The target is a complement C1s subcomponent-like protein from Diachasmimorpha longicaudata, and the sequence used may be a single domain of it. The binding site consists mostly of loops, with a few residues from strands, and mixes aromatic, polar and basic side chains. The binder is a helical minibinder of 77 residues. All structures and outcomes here are computed, and none comes from a binding experiment.

Target sequence: MLPITPTSMFFAKFNTISLIYICFIFYDAKDVEARRQARMINGEDALIEEFPSNVFILTVYKLNGTMNTDFCSGSLITPTHVLTAAHCTVFYKKTFMAFPYYWLPQNIFVRAGVATVFLRGNDYTVKRIYRHERWNVQKELTPSSSNDIAILELNKVVELGPTQQIIKLPCTSPEFDAEGILLGAGPTSSDPNTLGTMKKATFKVVPCTNWFQFNRICVRSETVNSTPGDSGSAFIFKDRLAGIISSKPKKRDYLILTDVFTYFNWIVNIVGMPEEFADQPWMSECQVGLQGYRIGSRT

Starting binder: MVEKFIAVLKNILSKLPDEELREFLAKVIAKVEKAGDNLTKEDASTISTDVMLAVEDDLSDEQYDEIEAEFSEVAKE

Backbone model:
């Protein structure tokens, strides 16, 4: 089995130092309102019925005789497809000179229907993994921040209901200053009190620094100093999956997300149209808002 | 643009104490040099983001801010 990699560190370290500082700051305020704001700094616990499209992606492997499990999050976009970050489907060695180990479908399963990764949910095995073909093209480097998107095709149809439901694809990339809900579960051992429970917080779209920008959006909280997110988690804008958590620069207060809208054609080429939607349902809803365009006729 | 982009990468390299990270960044620089004027803005975006994520623990806050500003200036070209 593969050794532990920097990818595991990426999952593990999101909130430890920020949580400590946040607690000290709000204790100086010393009122009930400041304590409630401190809880919001870490995000709020979310019910699975609020976000039934959220799933946990579990990777099980044996390392030096010991069974290990790593976690990401993802979103159910059809009854048989989960959208997540491509780097959730690989294991990286600790060294930057090593190629990633690409998980096989048998290494991954999806847990739906629960807000806490350690609770028994409805577990689904993976039939096929579709990683974006341009993800990690350098191959000798760490996980790429570009095209960090993957689809898991499940072996069985997810039974839809109040705790398991699909989320619609976006009609557009969200604008700067747009507000949405960021999900996250922190599946690491860095803070055992918050491990593996789905949280929510309001985040705002901001510029991704002064660097080159391409197929990414950046978000930060105006009211939460720490992020509740983990890799593959959803950024939800107008009830649509607008972004996927990809990375968190340690020296910055924003998250880097994959901009889901820019991958619309890639997604549709894999998942197709469900038969119960005679036209492309998300395109139809977007066309009501966009008026005057036929998407197919523009090429 | 590529000459300035390479200069920023070499500036980062000069600050790294870790031999493994230096080898990583040396390989990145070699690939960018080989690409030359064929380096796209998409590639520059990917490489600069990936490099900064990989080396952030080895840079002071001041060094990190300086390098981000350098990449931002290259991106304007």

Each mutant is built on the running best, initially the starting binder, and compared with it.

What happens with glutamate in place of Lys31 and valine in place of Thr49? Lys31, on the binder's second helix, forms a salt bridge with target Glu140. Thr49, on the third, rests against target Ser145 and Arg216 and hydrogen-bonds to the arginine. The modelled interface is essentially unchanged, and the mutant is not kept. Glu31 finds no lasting partner, while Val49 still leans on Arg216, suggesting that neither lost polar contact is essential.

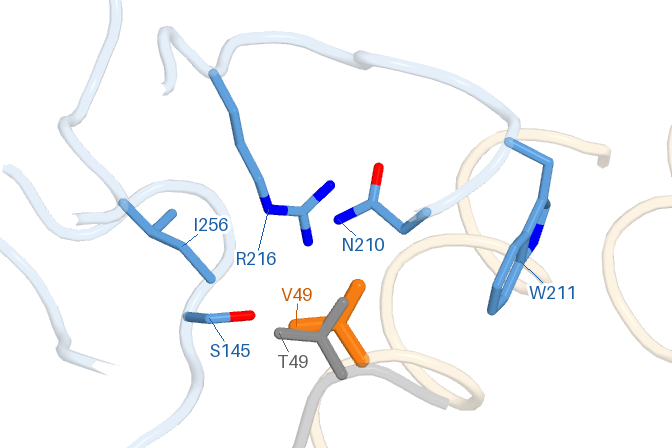
Valine in place of Thr49 near target Ser145 and Arg216, with the old side chain gray, the new one orange and target residues blue. Throughout, dashed lines are the polar contacts of just the one model drawn; a bond that most other predictions lack is treated as absent in the text.

How does lysine do in place of Asp50? This third-helix aspartate sits against target Ser144 and hydrogen-bonds to the side chain and backbone of Ser145. The modelled interface deteriorates sharply. The binder can no longer be placed with confidence, so there are no new contacts to read. A short carboxylate suits a loop offering hydroxyl and backbone donors, and a long, positive side chain probably cannot stand in for it.

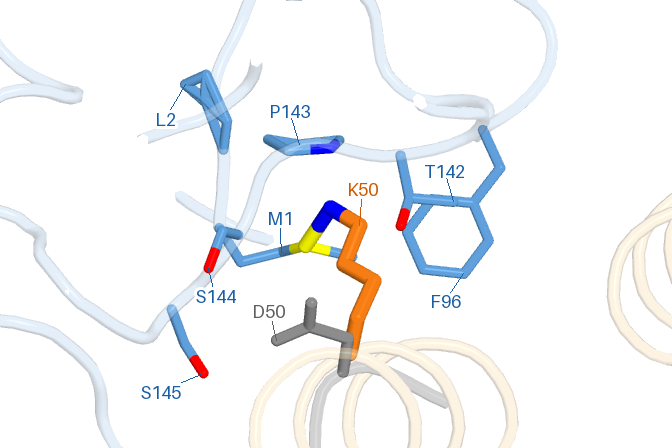
Lysine in place of Asp50, with target Pro143, Ser144 and Ser145.

What about isoleucine in place of Met52, together with proline in place of Glu56? Both lie in the third helix. Met52 has no stable partner, whereas Glu56 lies against target Pro249 and Lys250 and hydrogen-bonds to the lysine's backbone. This time the modelled interface deteriorates. Ile52 only grazes Pro249, and Pro56 only grazes Lys250. Binder Val55 gains a backbone hydrogen bond to Lys250, but binder Asp57 loses its salt bridge there. Proline may distort the helix end, although the substitutions cannot be judged separately.

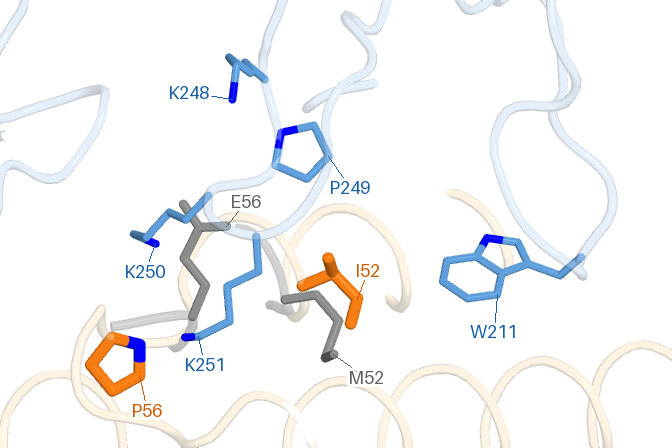
Isoleucine in place of Met52 and proline in place of Glu56, with target Pro249, Lys250 and Lys251.

How does the binder respond to methionine in place of Thr49, the neighbor of target Ser145 and Arg216? The modelled interface holds level. Met49 keeps contact with Arg216 and reaches target Ile256, so the added nonpolar contact perhaps just offsets the lost hydrogen bond.

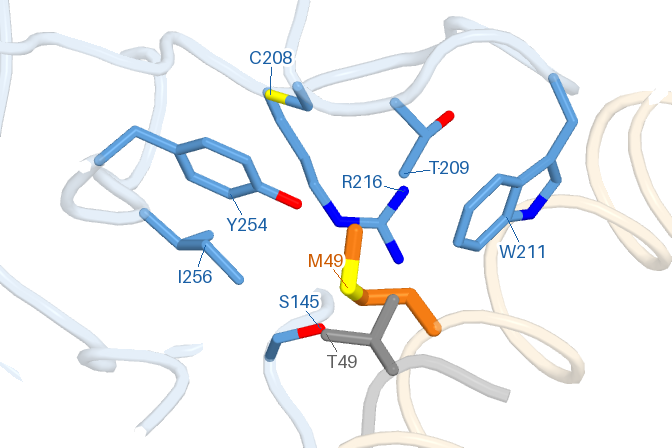
Methionine in place of Thr49, with target Ser145, Arg216 and Ile256.

And leucine in place of Ala75? This fourth-helix alanine nestles against target Trp211 and Phe212. No real change appears in the modelled interface. Leu75 contacts Trp211 but no longer Phe212, so the extra bulk seems to bring no net benefit.

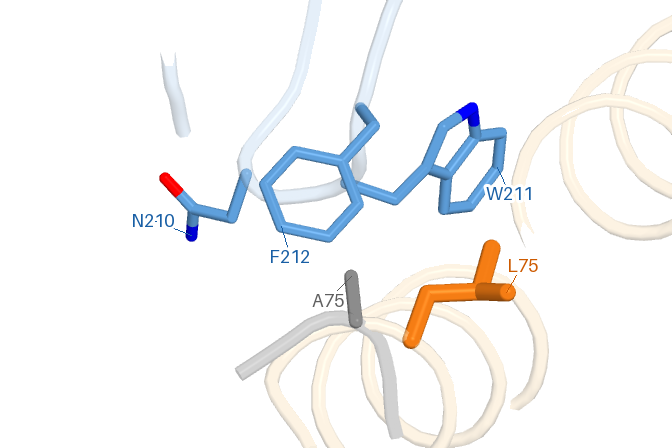
Leucine in place of Ala75, with target Trp211 and Phe212.

What follows from aspartate in place of Thr46 and glycine in place of Ser72? Thr46, in the third helix, touches and hydrogen-bonds to target Ser146, while Ser72, in the fourth, rests on target Asn210. The modelled interface improves, and this mutant becomes the running best. Asp46 keeps the Ser146 contacts and adds a salt bridge to target Arg216, whereas Gly72 merely brushes Asn210 and Trp211. Binder Asp43 also pairs with target Arg134, and binder Glu68 settles against target Thr209. The new charge pairs are a plausible cause, but neither substitution is tested alone.

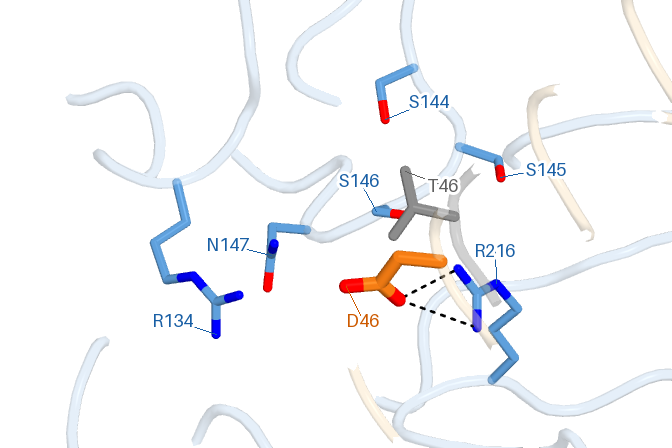
Aspartate in place of Thr46, with target Arg134, Ser146 and Arg216.

What does aspartate do in place of Ser45? From the third helix, this serine contacts target Phe212 and Phe214 and hydrogen-bonds to Arg216 and the Phe212 backbone. The substitution makes the modelled interface deteriorate. Asp45 gains a salt bridge to Arg216 and bonds to the Phe214 backbone instead of that of Phe212, while binder Glu68 leaves target Thr209. The salt bridge may not repay the loss of the serine's hydroxyl.

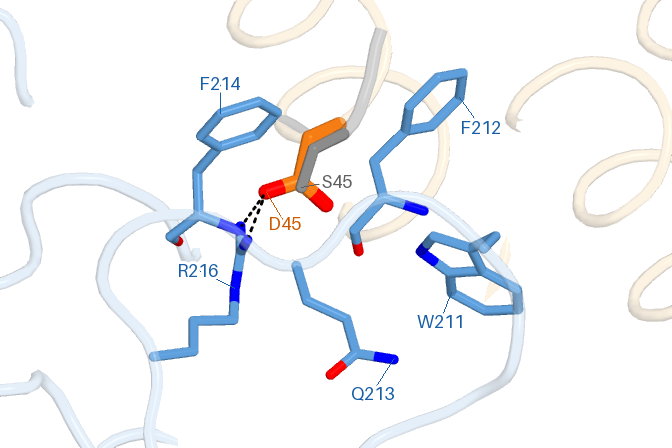
Aspartate in place of Ser45, with target Phe212, Phe214 and Arg216.

How do two acidic swaps in the third helix fare, aspartate in place of Glu42 and glutamate in place of Asp57? Glu42 lies on target Phe214 and hydrogen-bonds to Asn215, and Asp57 forms a salt bridge with target Lys250. Together they make the modelled interface deteriorate severely. Glu57 keeps its predecessor's contacts, but Asp42 loses Asn215 and hardly reaches Phe214. That points to the shorter reach at position 42, without isolating it.

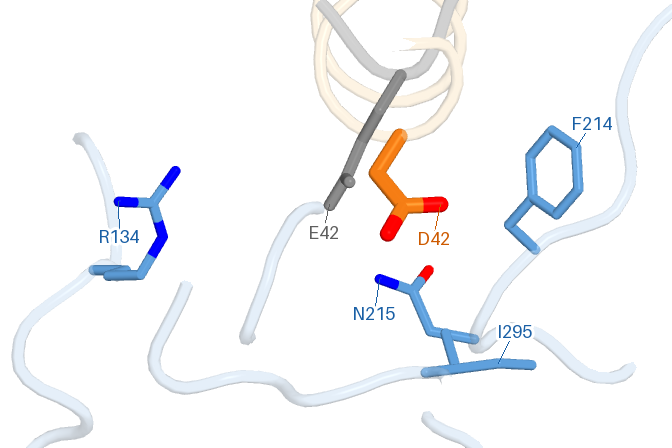
Aspartate in place of Glu42, with target Phe214 and Asn215.

What comes of valine in place of Ser60 and aspartate in place of Glu68? Ser60, in a binder loop, just skims target Lys251. Glu68, in the fourth helix, rests on target Thr209 and pairs with Arg252. Here the modelled interface deteriorates. Val60 remains marginal, and Asp68 keeps the salt bridge but loses Thr209. The bridge from binder Asp43 to target Arg134 also disappears. Shortening residue 68 may contribute, though the cause is uncertain.

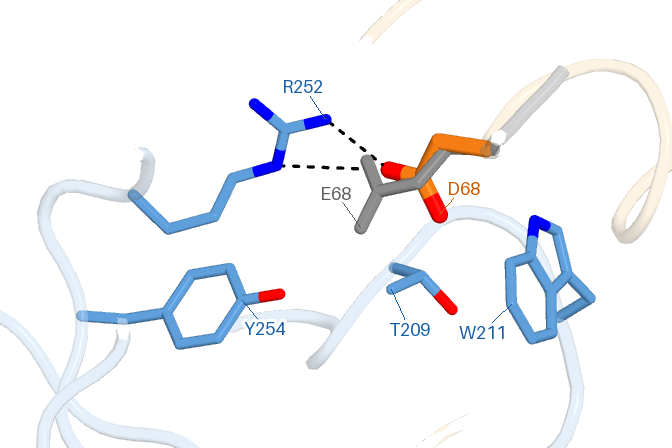
Aspartate in place of Glu68, with target Thr209 and Arg252.

What if proline stands in place of Glu68, the partner of target Thr209 and Arg252? The modelled interface deteriorates markedly. Pro68 loses both partners and touches target Trp211 instead. Removing the charge and putting proline within a helix are both likely costs.

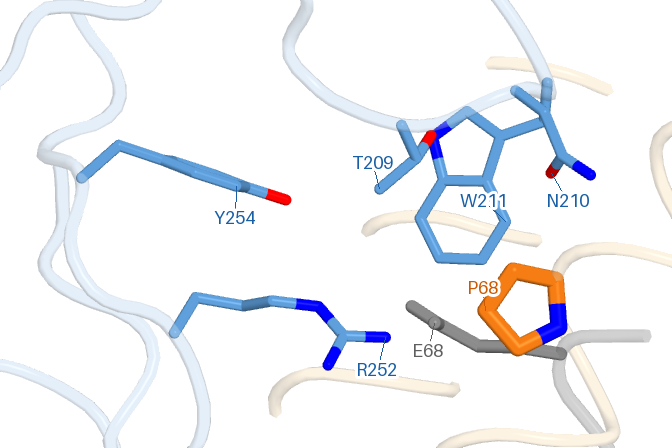
Proline in place of Glu68, with target Thr209, Trp211 and Arg252.

What happens when alanine in place of Glu20 accompanies aspartate in place of Ser45? Glu20, on the second helix, makes only glancing contact with target Thr95 and Phe96, while Ser45 engages target Phe212, Phe214 and Arg216. The modelled interface stays about the same, and the running best stands. Ala20 has no lasting contact, Asp45 binds as it did alone, and binder Lys27 gains a salt bridge to target Glu140. That bridge might offset the cost of Asp45, but the contacts do not settle it.

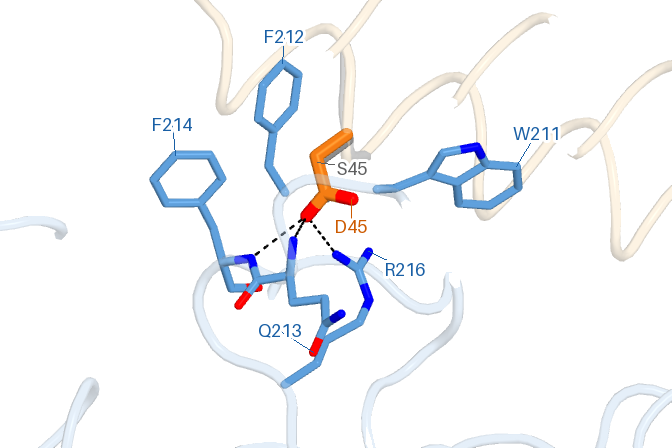
Aspartate in place of Ser45, with target Trp211, Phe212, Phe214 and Arg216.

How does lysine fare in place of Glu20, at the fringe of target Thr95 and Phe96? The modelled interface neither improves nor deteriorates appreciably. Lys20 finds no regular partner, although binder Phe24 now touches target Gln138. Position 20 appears too peripheral for its charge to matter much.

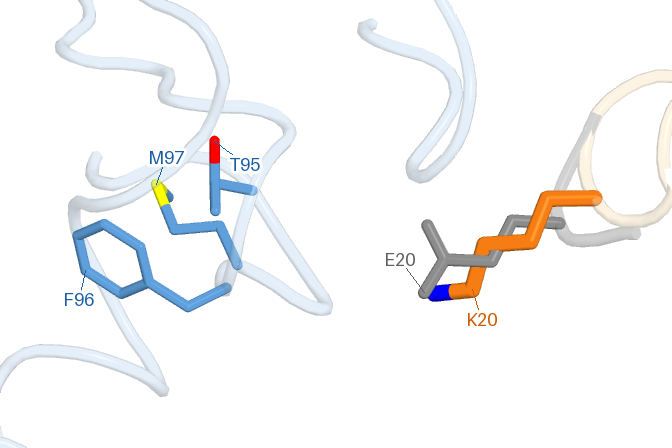
Lysine in place of Glu20, with target Thr95, Phe96 and Met97.

What about tryptophan in place of Glu56? The glutamate now lies along target Pro249, Lys250 and Lys251, hydrogen-bonded to the Lys250 backbone. The modelled interface deteriorates steeply, and no reliable binding arrangement emerges. A flexible acid probably suits this lysine-rich loop better than a rigid, uncharged ring, which also fits the earlier proline mutant.

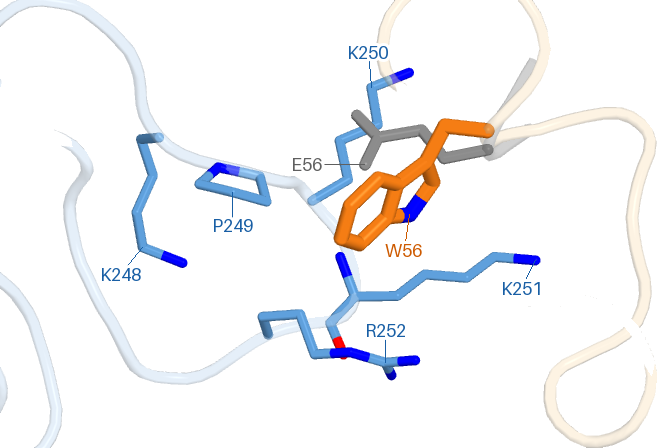
Tryptophan in place of Glu56, with target Pro249, Lys250 and Lys251.

What is the effect of histidine in place of Asp50, which hydrogen-bonds to target Ser144 and Ser145? A large deterioration of the modelled interface results. His50 gives up those bonds and lies against target Phe96 and Pro143, and binder Asp46 loses its bridge to target Arg216. The second helix gains contacts with target Lys94 and Met97, hinting that the binder has shifted. As with lysine, the serine loop seems to need the small carboxylate.

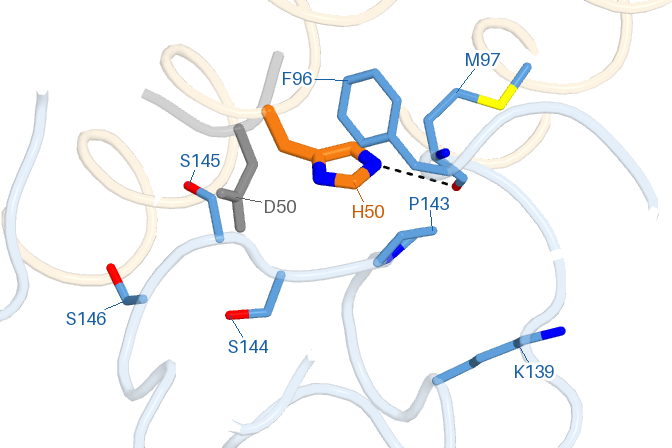
Histidine in place of Asp50, with target Phe96, Pro143, Ser144 and Ser145.

And alanine in place of Ser45, whose hydrogen bonds go to target Phe212 and Arg216? With this substitution the modelled interface deteriorates. Ala45 makes neither bond and only brushes target Phe212 and Phe214. Since aspartate brings no gain either, a small, neutral hydroxyl looks the best match among those tried.

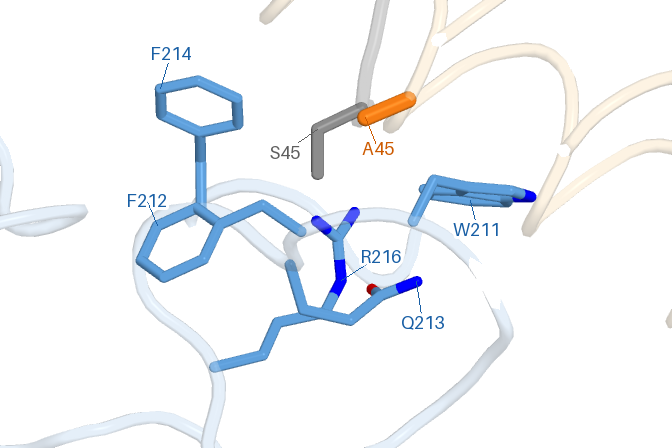
Alanine in place of Ser45, with target Phe212, Phe214 and Arg216.

What does phenylalanine do in place of Thr49, which in the running best rests only on target Arg216? The modelled interface improves, and the mutant takes over as the running best. Phe49 spreads across target Cys208, Thr209, Gln213, Arg216 and Ile256. Binder Phe24 gains contact with target Glu140, while Ser45 and Glu68 slip off target Phe214 and Thr209, respectively. The broad ring probably fills a hollow that valine and methionine, tried on the starting binder, only partly occupy.

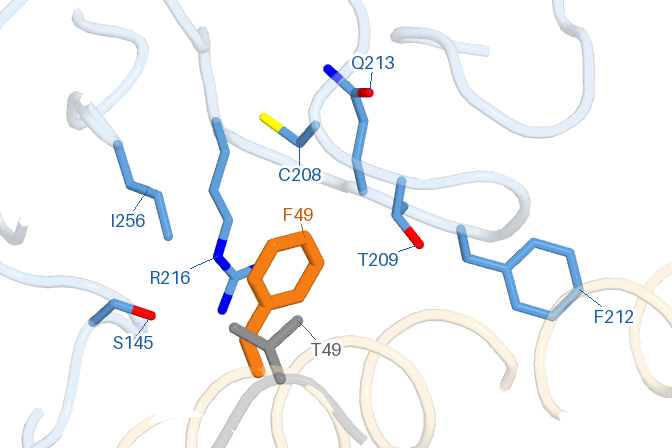
Phenylalanine in place of Thr49, with target Cys208, Thr209, Gln213, Arg216 and Ile256.

This mutant is the best design overall, carrying aspartate in place of Thr46, phenylalanine in place of Thr49 and glycine in place of Ser72. Its modelled interface improves greatly on the starting binder's and is predicted with confidence.

Final binder: MVEKFIAVLKNILSKLPDEELREFLAKVIAKVEKAGDNLTKEDASDISFDVMLAVEDDLSDEQYDEIEAEFGEVAKE

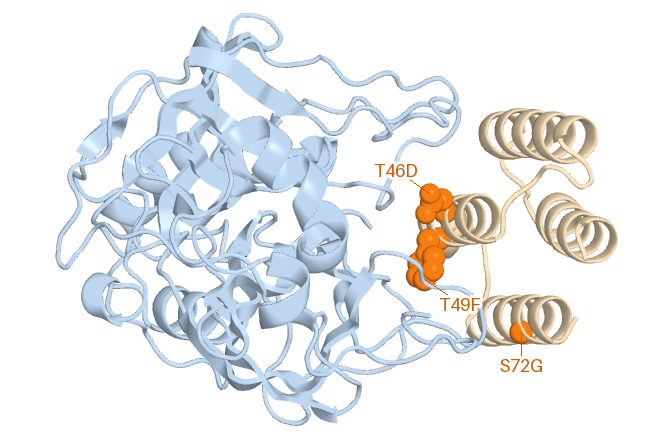
The whole final complex, with the target pale blue, the binder pale orange and side chains that differ from the start as orange spheres.

The predictions favor a binder anchored by its third helix. They favor an aromatic ring at position 49 beside target Arg216 and Ile256, aspartate at 50 for the target's serine loop, and serine at 45 for the Phe212 backbone. With less certainty, since these were changed in pairs, they favor aspartate at 46 facing target Arg216 and a full-length glutamate at 42 reaching Phe214 and Asn215. Acidic side chains suit the target's basic loop, notably binder Glu56 by Lys250 and Glu68 by Arg252, while binder Phe71, Val74 and Ala75 cover target Trp211. Positions 20 and 31 appear tolerant. The substitutions predicted to be worth avoiding are lysine or histidine at 50, tryptophan at 56, proline at 68 and probably at 56, and alanine or, less consistently, aspartate at 45.